The feature that stood out on this target was a glutamate: the only charged residue on the strands of the chosen site, with mostly small or nonpolar neighbors. The target was D-aminoacyl-tRNA deacylase from Kickxellaceae, a family of fungi, and the sequence used may be one domain of it. Enzymes of this kind free tRNAs that have been loaded with a D-amino acid by mistake.

Target sequence: MRVVLQRVLQASVTVGDNVVGAIGPGVCLLVGISRDDTPEDMEYMAKKVLGIRVFESSDKGNNMWAKGVQDMGLEILCVSQFTLYAKTTKGSKPDFHEAMKSGESRQYFDSFVQRLGQLYDPAKVATGEFGAMMKVGLVNDGPVTLQLDSRKFAYAERDPAVSAVAVAKDQRRQGFGQKRSQASGGLQQSSEEHSSTCTLTAKIE

The binder was a nanobody, a single antibody domain that reaches its target mainly through three loops, CDR1, CDR2 and CDR3.

Starting nanobody: QVQLQESGGGLVQPGGSLRLSCAASGTTFSHHRMGWYRQAPGKERELVASIHGKGFTYYAESVEGRFTISRDNVKNTLYLQMNSLKPEDTAMYYCRDFISRSWGQGTQVTVSS

Structure prediction before any mutation:
Amino acid sequence: MRVVLQRVLQASVTVGDNVVGAIGPGVCLLVGISRDDTPEDMEYMAKKVLGIRVFESSDKGNNMWAKGVQDMGLEILCVSQFTLYAKTTKGSKPDFHEAMKSGESRQYFDSFVQRLGQLYDPAKVATGEFGAMMKVGLVNDGPVTLQLDSRKFAYAERDPAVSAVAVAKDQRRQGFGQKRSQASGGLQQSSEEHSSTCTLTAKIE
Amino acid sequence: QVQLQESGGGLVQPGGSLRLSCAASGTTFSHHRMGWYRQAPGKERELVASIHGKGFTYYAESVEGRFTISRDNVKNTLYLQMNSLKPEDTAMYYCRDFISRSWGQGTQVTVSS
């Protein structure tokens, strides 16, 4: 499970013309779910994002990394972002076969949001709309941007035959073929369709 | 301006049921996360249940399995069905719009023998 955490002054998610999630000061989480993720990955990440020290203490001492979002009593915005599992080392075309399928990942995403609320405060945890075209607006405070991974970026090497079957099945079931992800082009200005997540990925890099 | 009006509170015996309603005006209700809070005398206001525009729900542990949140986007009305009520459920119940951060004025629920 991967999370890109940004410290924000404010953040919101808009679908069409409607705001569906909004926070003031706190953290915005871009959440990617691997096809091999388990409830243990979700639990680890929920505790990690609540405890990661990205806020300064009100005390003297110039410690910019003193308190987590929970210690500060601040808000959290969760946005689903499967593109965090993009493989980009083999040519210019991203490969998403490591990402969990959309139906399955929705349940994991909803469980992650719910677990954050249980460990912290459900009133302070907002979301986007899973699977929708989302406009994600934020004011990064710092900036501060962290990459978190429940497996510490250590993944087992895959059998090529298993990977080929998984990619073919994933493309057929999700329908995410390259045609639907053309709007991944925050990198391709002429092809901006419905992937605000690609724009955020570019900002993270 | 968002306006929220709660109704359906009252006096009920332990084990009884009540249905709370919250009529919303001045907003596009269907896309907003909505919730019910409660405040007992001498306690802080707590979130009881919430529902997102896509029907994703949250329940506090103390009410899970007994309370059901729902919405009617045609009538712009939020509901809380409360079953198997306990004396501990006695509180003022408030409707909230999480996007506008608006509150209703509350409706009293009293569970007493």

Residues were numbered straight along each chain, so the nanobody positions do not follow an antibody scheme. Every structure and every outcome below was computed, none was measured, and whether any of these designs really binds is unknown.

The glutamate was E75 of the target. In the starting model, R101 in the binder's CDR3 formed a salt bridge with it. Next to R101 in CDR3, I99 lay against target strand residues V19, V20 and G21, and F98 against A123. From CDR1, H31 met target N18, while the R33 side chain hydrogen-bonded to the backbone of P122 and V125. From CDR2, F56 rested on helix residue D110, Y58 on P122, and K54 paired with E129. Framework residue L47 covered P122 and A123. Each trial below changed the best design so far, called the current lead.

## Trial 1: H52Q

Relative to the current lead, here the starting design, H52Q was predicted to make the interaction with the target much stronger. H52, in CDR2, had only grazed target T127. Q52 placed its side chain in hydrogen bonds with the backbone of V20 and T127, two strand residues of the target. Nearby, the backbone of binder T57 gained a hydrogen bond to Q114, while K54 lost its packing against E129. The likely reason was that glutamine's polar amide suited exposed strand backbone. H52Q was carried forward.

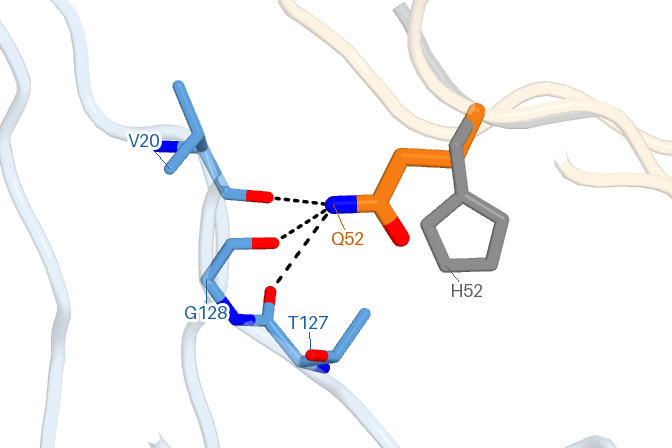
Close-up of H52Q, with the old side chain in gray, the new one in orange and target residues V20, T127 and G128 in blue. Throughout, dashed lines are the polar contacts of just the one model drawn; the description keeps to bonds found in a majority of the models.

## Trial 2: I99V

Predicted affinity after I99V stood far below that of the current lead. I99, in CDR3, had lain against V19, V20 and G21 of the target. With valine there, the model no longer settled on a confident placement, so there were no new contacts to read. Valine is slightly smaller and may have filled the nonpolar contact less well, though that seemed a thin explanation for so large a drop. The current lead kept I99.

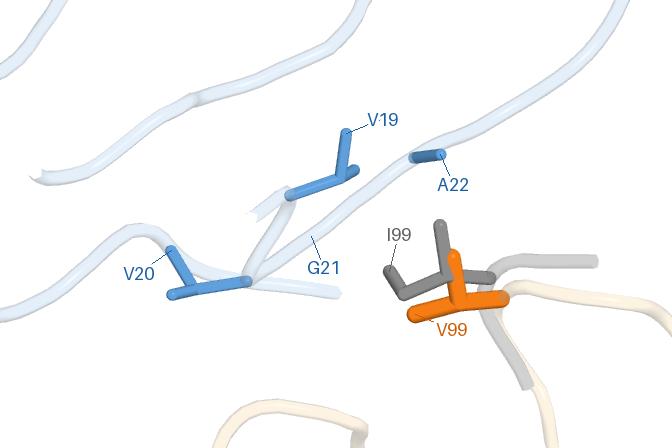
Close-up of I99V, with target residues V19, V20, G21 and A22.

## Trial 3: F56D, Y58D, F98H and I99Q

Carrying F56D, Y58D, F98H and I99Q, the binder was predicted to be a much weaker one than the current lead. The two CDR2 residues had made nonpolar contacts, F56 with D110, V113 and Q114 of the target and Y58 with P122. In CDR3, F98 had covered A123 and I99 the strand at V19 to G21. No reliable arrangement came back for the variant. All four swaps put polar or charged groups where nonpolar surface had been buried, which probably cost contact, but the trial could not say which did the most harm. None was kept.

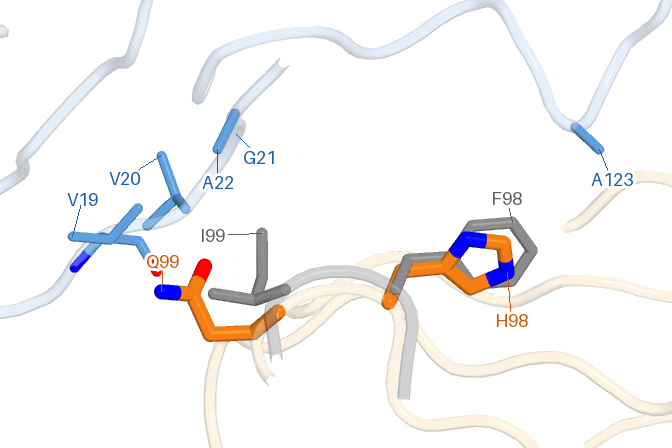
Close-up of I99Q and F98H, the variant laid onto the earlier design's pose, with target residues V19, V20, G21, A22 and A123.

## Trial 4: R33E, F56L, T57S and F98R

Entry for R33E, F56L, T57S and F98R: predicted effect, strongly unfavorable for binding. R33, in CDR1, had used its side chain to hydrogen-bond with the backbone of P122 and V125 on the target. T57 had held Q114 through its own backbone, F56 had covered the helix around D110, and F98 had sat on A123. The model lost its confidence in all of these placements. Reversing the charge at 33 and putting a charge in place of the F98 ring were the harshest changes, and so the likelier causes, but nothing here separated them from the two milder swaps. The current lead stayed as it was.

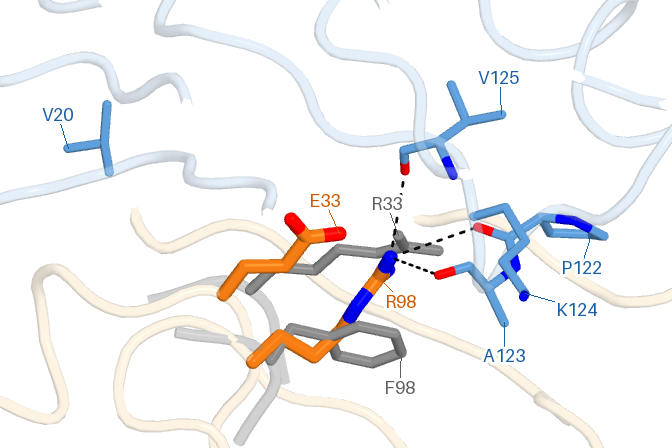
Close-up of F98R and R33E, with target residues V20, P122, A123, K124 and V125.

## Trial 5: R101Y

From what the model said, R101Y likely diminished binding, and by a wide margin. R101, in CDR3, had made the salt bridge with target E75. Tyrosine carries no positive charge to answer that glutamate, which probably explained much of the loss. No dependable pose was returned, so whether Y101 found another partner could not be read. R101 remained in the current lead.

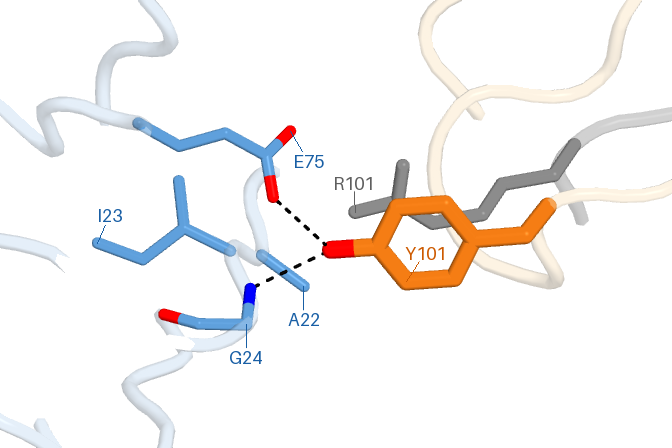
Close-up of R101Y, with target residues A22, I23, G24 and E75.

## Trial 6: Y58L

Looked at Y58L today. Predicted call: reduces binding, by a wide margin. Y58, in CDR2, had rested on target P122. L58 still reached P122 and added contact with Q114, but the whole binder moved to a different pose. The local contacts therefore did not explain the drop. Leucine lacks the flat aromatic ring that tyrosine offered to the proline, and that may have mattered to holding the original pose. Y58 was retained.

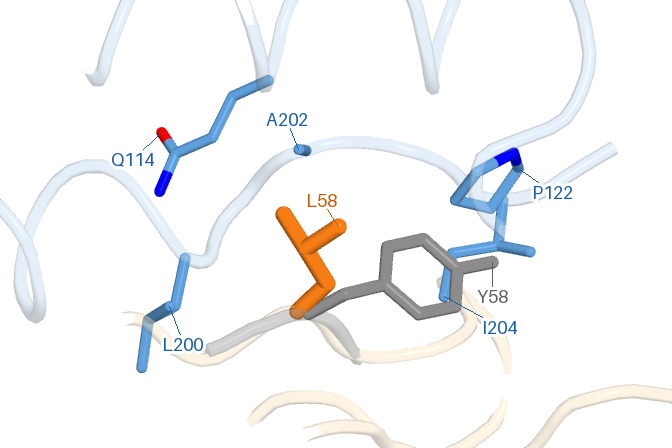
Close-up of Y58L, the old binder laid onto the new pose, with target residues Q114, P122, L200, A202 and I204.

## Trial 7: R101K

Relative to the current lead, R101K was predicted to make the interaction with the target weaker. This swap kept the positive charge at CDR3 position 101, where arginine had paired with target E75. Even so, K101 held no lasting contact with the target, and the binder shifted its pose. Charge alone apparently was not enough here; arginine's larger charged group may have been easier to keep in place. The current lead kept R101.

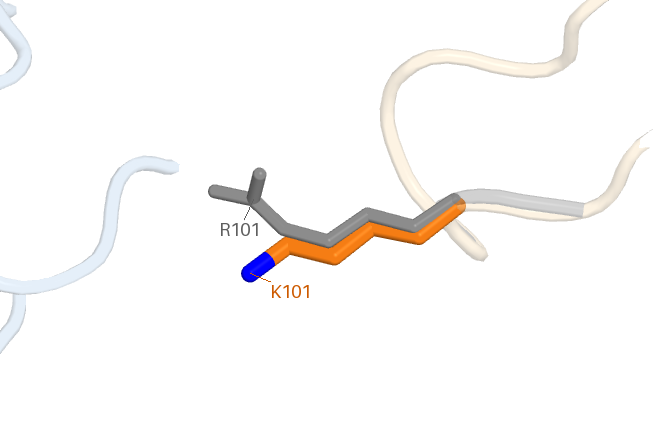
Close-up of R101K, the old binder laid onto the new pose, with no target residue close enough to be drawn.

## Trial 8: G55D

Predicted affinity after G55D stood above that of the current lead. G55, at the tip of CDR2, had made no lasting contact with the target. D55 came just within reach of target R106, and no more than that. Opposite charges could have helped a little, but so slight a contact left most of the gain unexplained. G55D joined H52Q in the new lead.

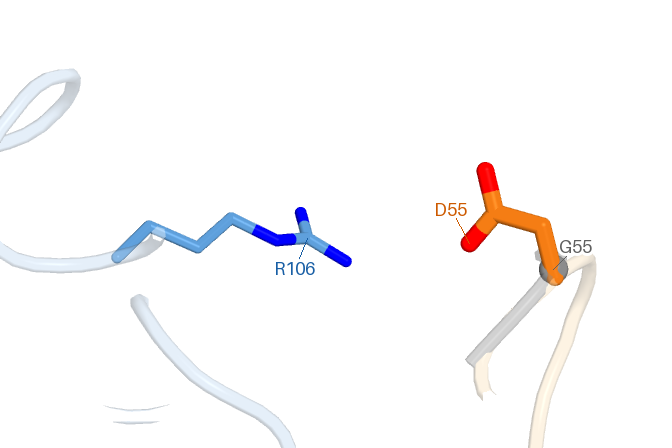
Close-up of G55D, with target residue R106.

## Trial 9: R33K

Carrying R33K, the binder was predicted to be a weaker one than the current lead. R33, in CDR1, had hydrogen-bonded through its side chain to the backbone of target P122 and V125, and K33 did the same. The listed contacts therefore did not account for the loss. Lysine has a smaller polar group than arginine, so its hold may have been poorer even with the same partners. R33 stayed.

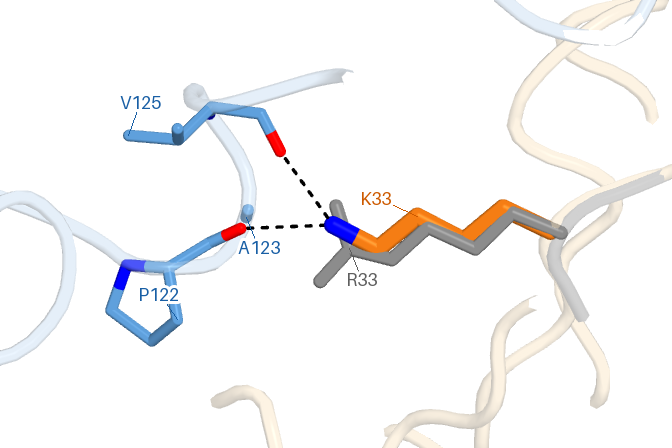
Close-up of R33K, with target residues P122, A123 and V125.

## Trial 10: D55T, F56L, T57L and Y58A

Entry for D55T, F56L, T57L and Y58A: predicted effect, strongly unfavorable for binding. These four neighbors formed the outer part of CDR2. D55 had come near target R106, F56 had covered D110, V113 and Q114, the T57 backbone had bonded to Q114, and Y58 had sat on P122. With all four changed, the model gave no trustworthy placement. Y58A stripped away a whole aromatic ring and was a plausible contributor, but the swaps were not tested apart. The current lead was unchanged.

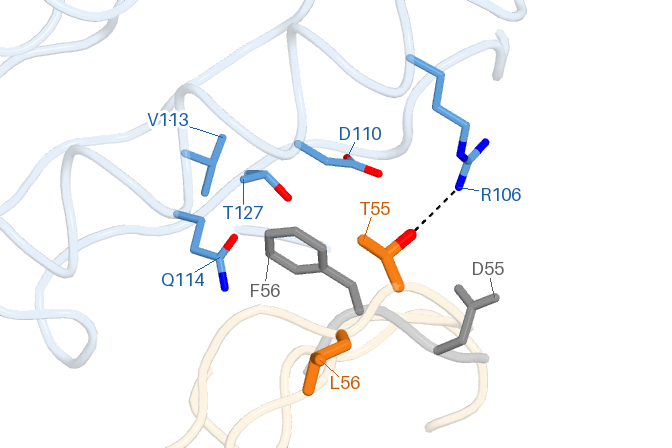
Close-up of F56L and D55T, with target residues R106, D110, V113, Q114 and T127.

## Trial 11: H31Y, R33K, F56L and Y58F

From what the model said, H31Y, R33K, F56L and Y58F together likely had no real effect on binding. In CDR1, Y31 still lay on target N18 but lost the hydrogen bond that H31 had made, and K33 kept the bonds to the backbone of P122 and V125. In CDR2, L56 held D110 and V113 but let go of Q114, and F58 stayed on P122. The unchanged Q52 traded its bond to the V20 backbone for one to V125, and also packed on A126 and T127. Most swaps kept the general character of the side chain, which probably helped the set hold level. With no gain, none was carried forward.

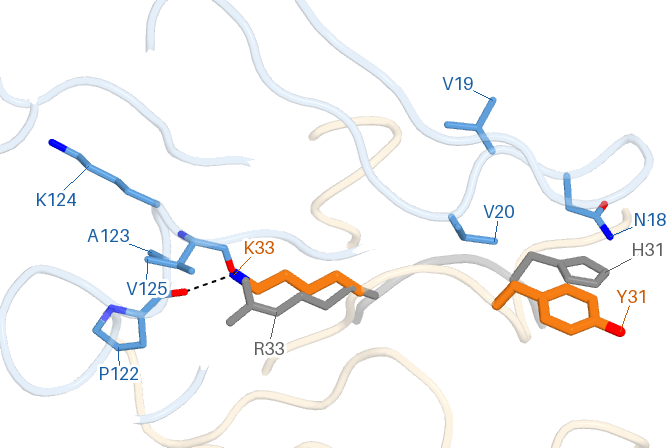
Close-up of R33K and H31Y, with target residues N18, V19, V20, P122, A123, K124 and V125.

## Trial 12: T28N, H31N, R33V and Q52L

Looked at T28N, H31N, R33V and Q52L today. Predicted call: reduces binding, by a wide margin. In CDR1, T28 had only brushed target N18, H31 had bonded to it, and R33 had held the backbone of P122 and V125. In CDR2, Q52 had held the backbone of V20 and T127. The model could not place the variant with confidence. R33V and Q52L both replaced hydrogen-bonding side chains with nonpolar ones, a likely source of trouble, though the shares could not be divided. The current lead kept all four original residues.

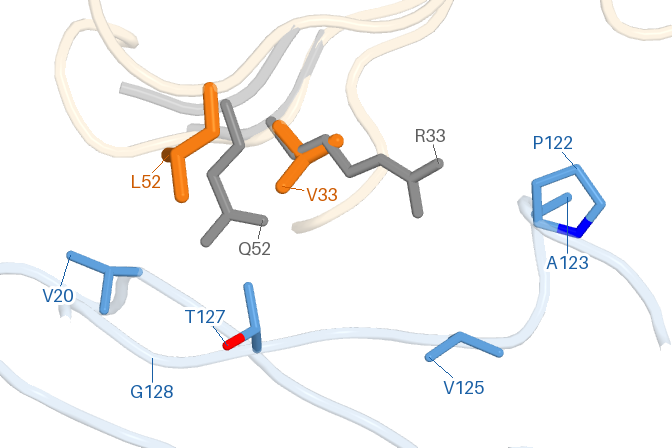
Close-up of R33V and Q52L, the variant laid onto the earlier design's pose, with target residues V20, P122, A123, V125, T127 and G128.

## Trial 13: H31S, H32R, F56L and I99V

Relative to the current lead, H31S, H32R, F56L and I99V together were predicted to make the interaction with the target stronger. In CDR1, S31 left N18 and instead touched V20 and E129, with a hydrogen bond to E129. R32, where histidine had barely met V19, bonded through its side chain to the V19 backbone and packed on V20. The unchanged R33 gained a backbone-to-backbone bond with V20, a side-chain bond to the A123 backbone and contact with A126. L56 kept all three partners of F56, V99 kept V19 and G21 but not V20, and Q52 lost its bond to V20. The added polar contacts around CDR1 probably helped, but credit belonged to the set. I99V, so costly alone in trial 2, was evidently tolerable in this company. All four swaps joined H52Q and G55D in the lead.

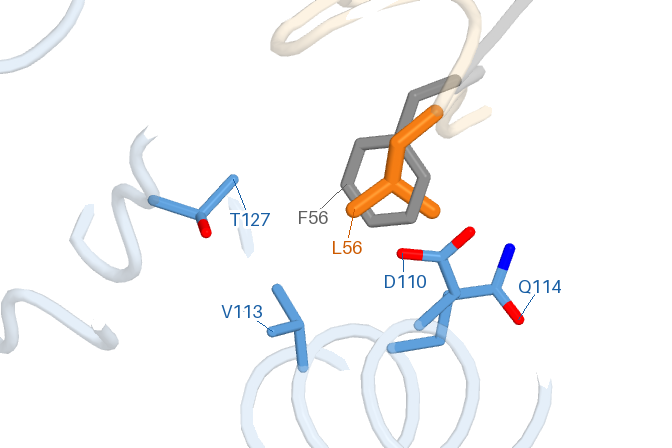
Close-up of F56L, with target residues D110, V113, Q114 and T127.

## Trial 14: S31D, R32K, T57I and R101S

Predicted affinity after S31D, R32K, T57I and R101S stood far below that of the current lead. S31 had bonded to target E129, R32 to the V19 backbone, and R101 to E75, while T57 had only skimmed Q114. No confident pose survived the changes. S31D set a negative charge near the negative E129, and R101S removed the positive partner of E75; either could have hurt, and the trial did not separate them. The lead stood.

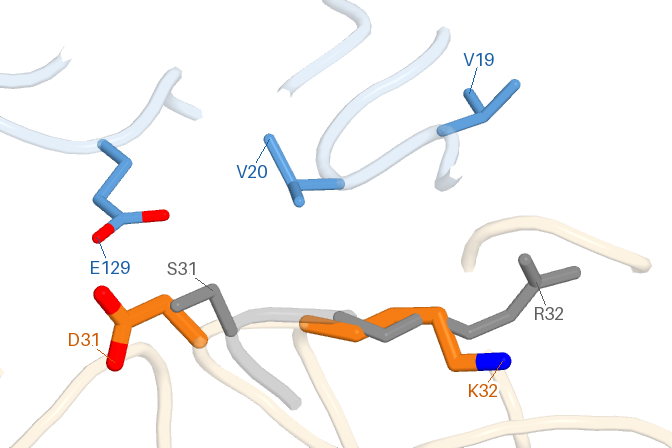
Close-up of S31D and R32K, with target residues V19, V20 and E129.

## Trial 15: Q52D

Carrying Q52D, the binder was predicted to be a much weaker one than the current lead. By this stage Q52, in CDR2, bonded through its side chain to the backbone of target V125 and T127 and packed on A126 and T127. The model found no firm placement with aspartate there. Aspartate is shorter and negatively charged, so it probably could not replace glutamine's neutral, longer reach. This swap was made alone, so the loss was its own. Q52 stayed.

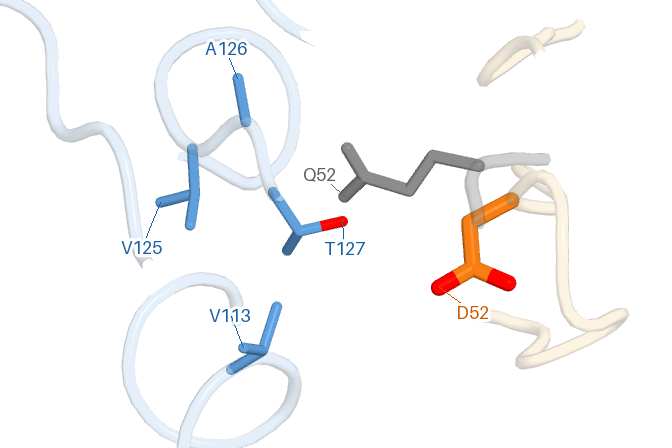
Close-up of Q52D, with target residues V113, V125, A126 and T127.

## Trial 16: T28V, S31D, R33L and Y58D

Entry for T28V, S31D, R33L and Y58D: predicted effect, strongly unfavorable for binding. T28 had contributed little, S31 had bonded to target E129, and Y58 had covered P122. R33 had been the busiest, bonding with V20, P122, A123 and V125 and packing on A126. The variant had no reliable pose. R33L gave up a charged, hydrogen-bonding side chain, and the two aspartates added negative charge, one of them near E129; any of these may have contributed. None was adopted.

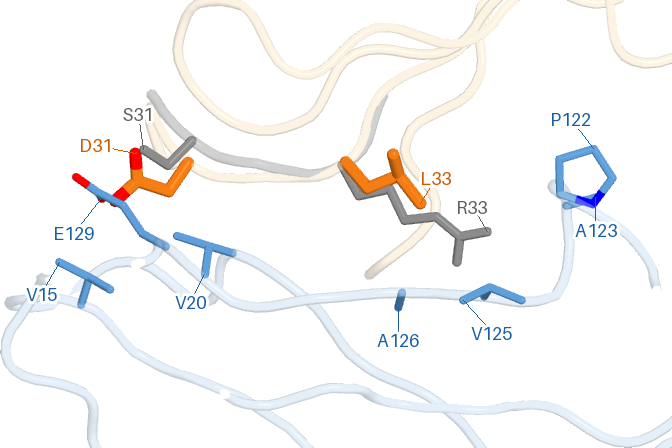
Close-up of R33L and S31D, the variant laid onto the earlier design's pose, with target residues V15, V20, P122, A123, V125, A126 and E129.

## The best design

The lead from trial 13 finished as the best design, predicted to bind far better than the start. It carried H31S, H32R, H52Q, G55D, F56L and I99V.

Final nanobody: QVQLQESGGGLVQPGGSLRLSCAASGTTFSSRRMGWYRQAPGKERELVASIQGKDLTYYAESVEGRFTISRDNVKNTLYLQMNSLKPEDTAMYYCRDFVSRSWGQGTQVTVSS

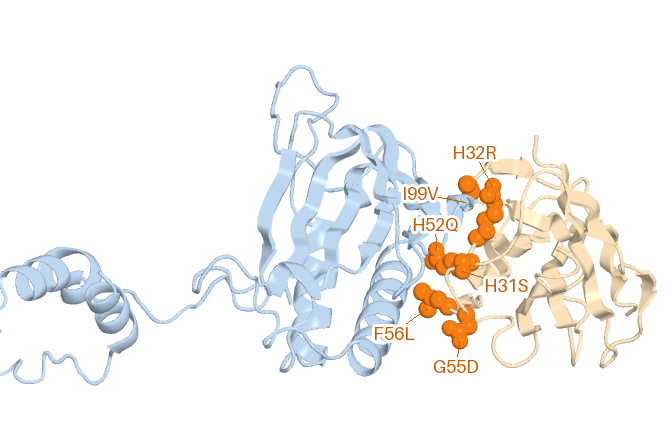
The whole final complex, target in pale blue and binder in pale orange, with the side chains that differ from the start as orange spheres.

## What this target wants from a binder

The predictions favored arginine at binder position 101, facing target E75. Tyrosine and even lysine lost ground there when tried alone, so a positive charge by itself did not suffice.

They also favored side chains that could hydrogen-bond to the target's exposed backbone. At position 52, glutamine brought a large gain over histidine, and aspartate a large loss. At 33, arginine was the safest choice: lysine was worse alone, though level within a set, and glutamate, valine and leucine appeared only in sets that failed. Serine at 31 and arginine at 32 arrived in a successful set, so their separate worth was unproven. Aspartate at 31, close to E129, was in two failed sets and looked best avoided.

Nonpolar contacts mattered around them. Position 58 favored an aromatic residue over P122: leucine failed alone, while phenylalanine was tolerated in a set. Phenylalanine at 98, over A123, was never bettered. Position 99 suited isoleucine or valine against the V19 to G21 strand, though valine depended on its surroundings. Position 56 accepted phenylalanine or leucine beside the helix, but leucine's own effect was never isolated. Polar or charged replacements at these four positions appeared only in failed sets, a warning rather than proof against each one.

Aspartate at 55 helped when tried alone, yet it touched R106 only faintly and in the final model sat near the like-charged D110. That gain was worth keeping, but its cause remained open.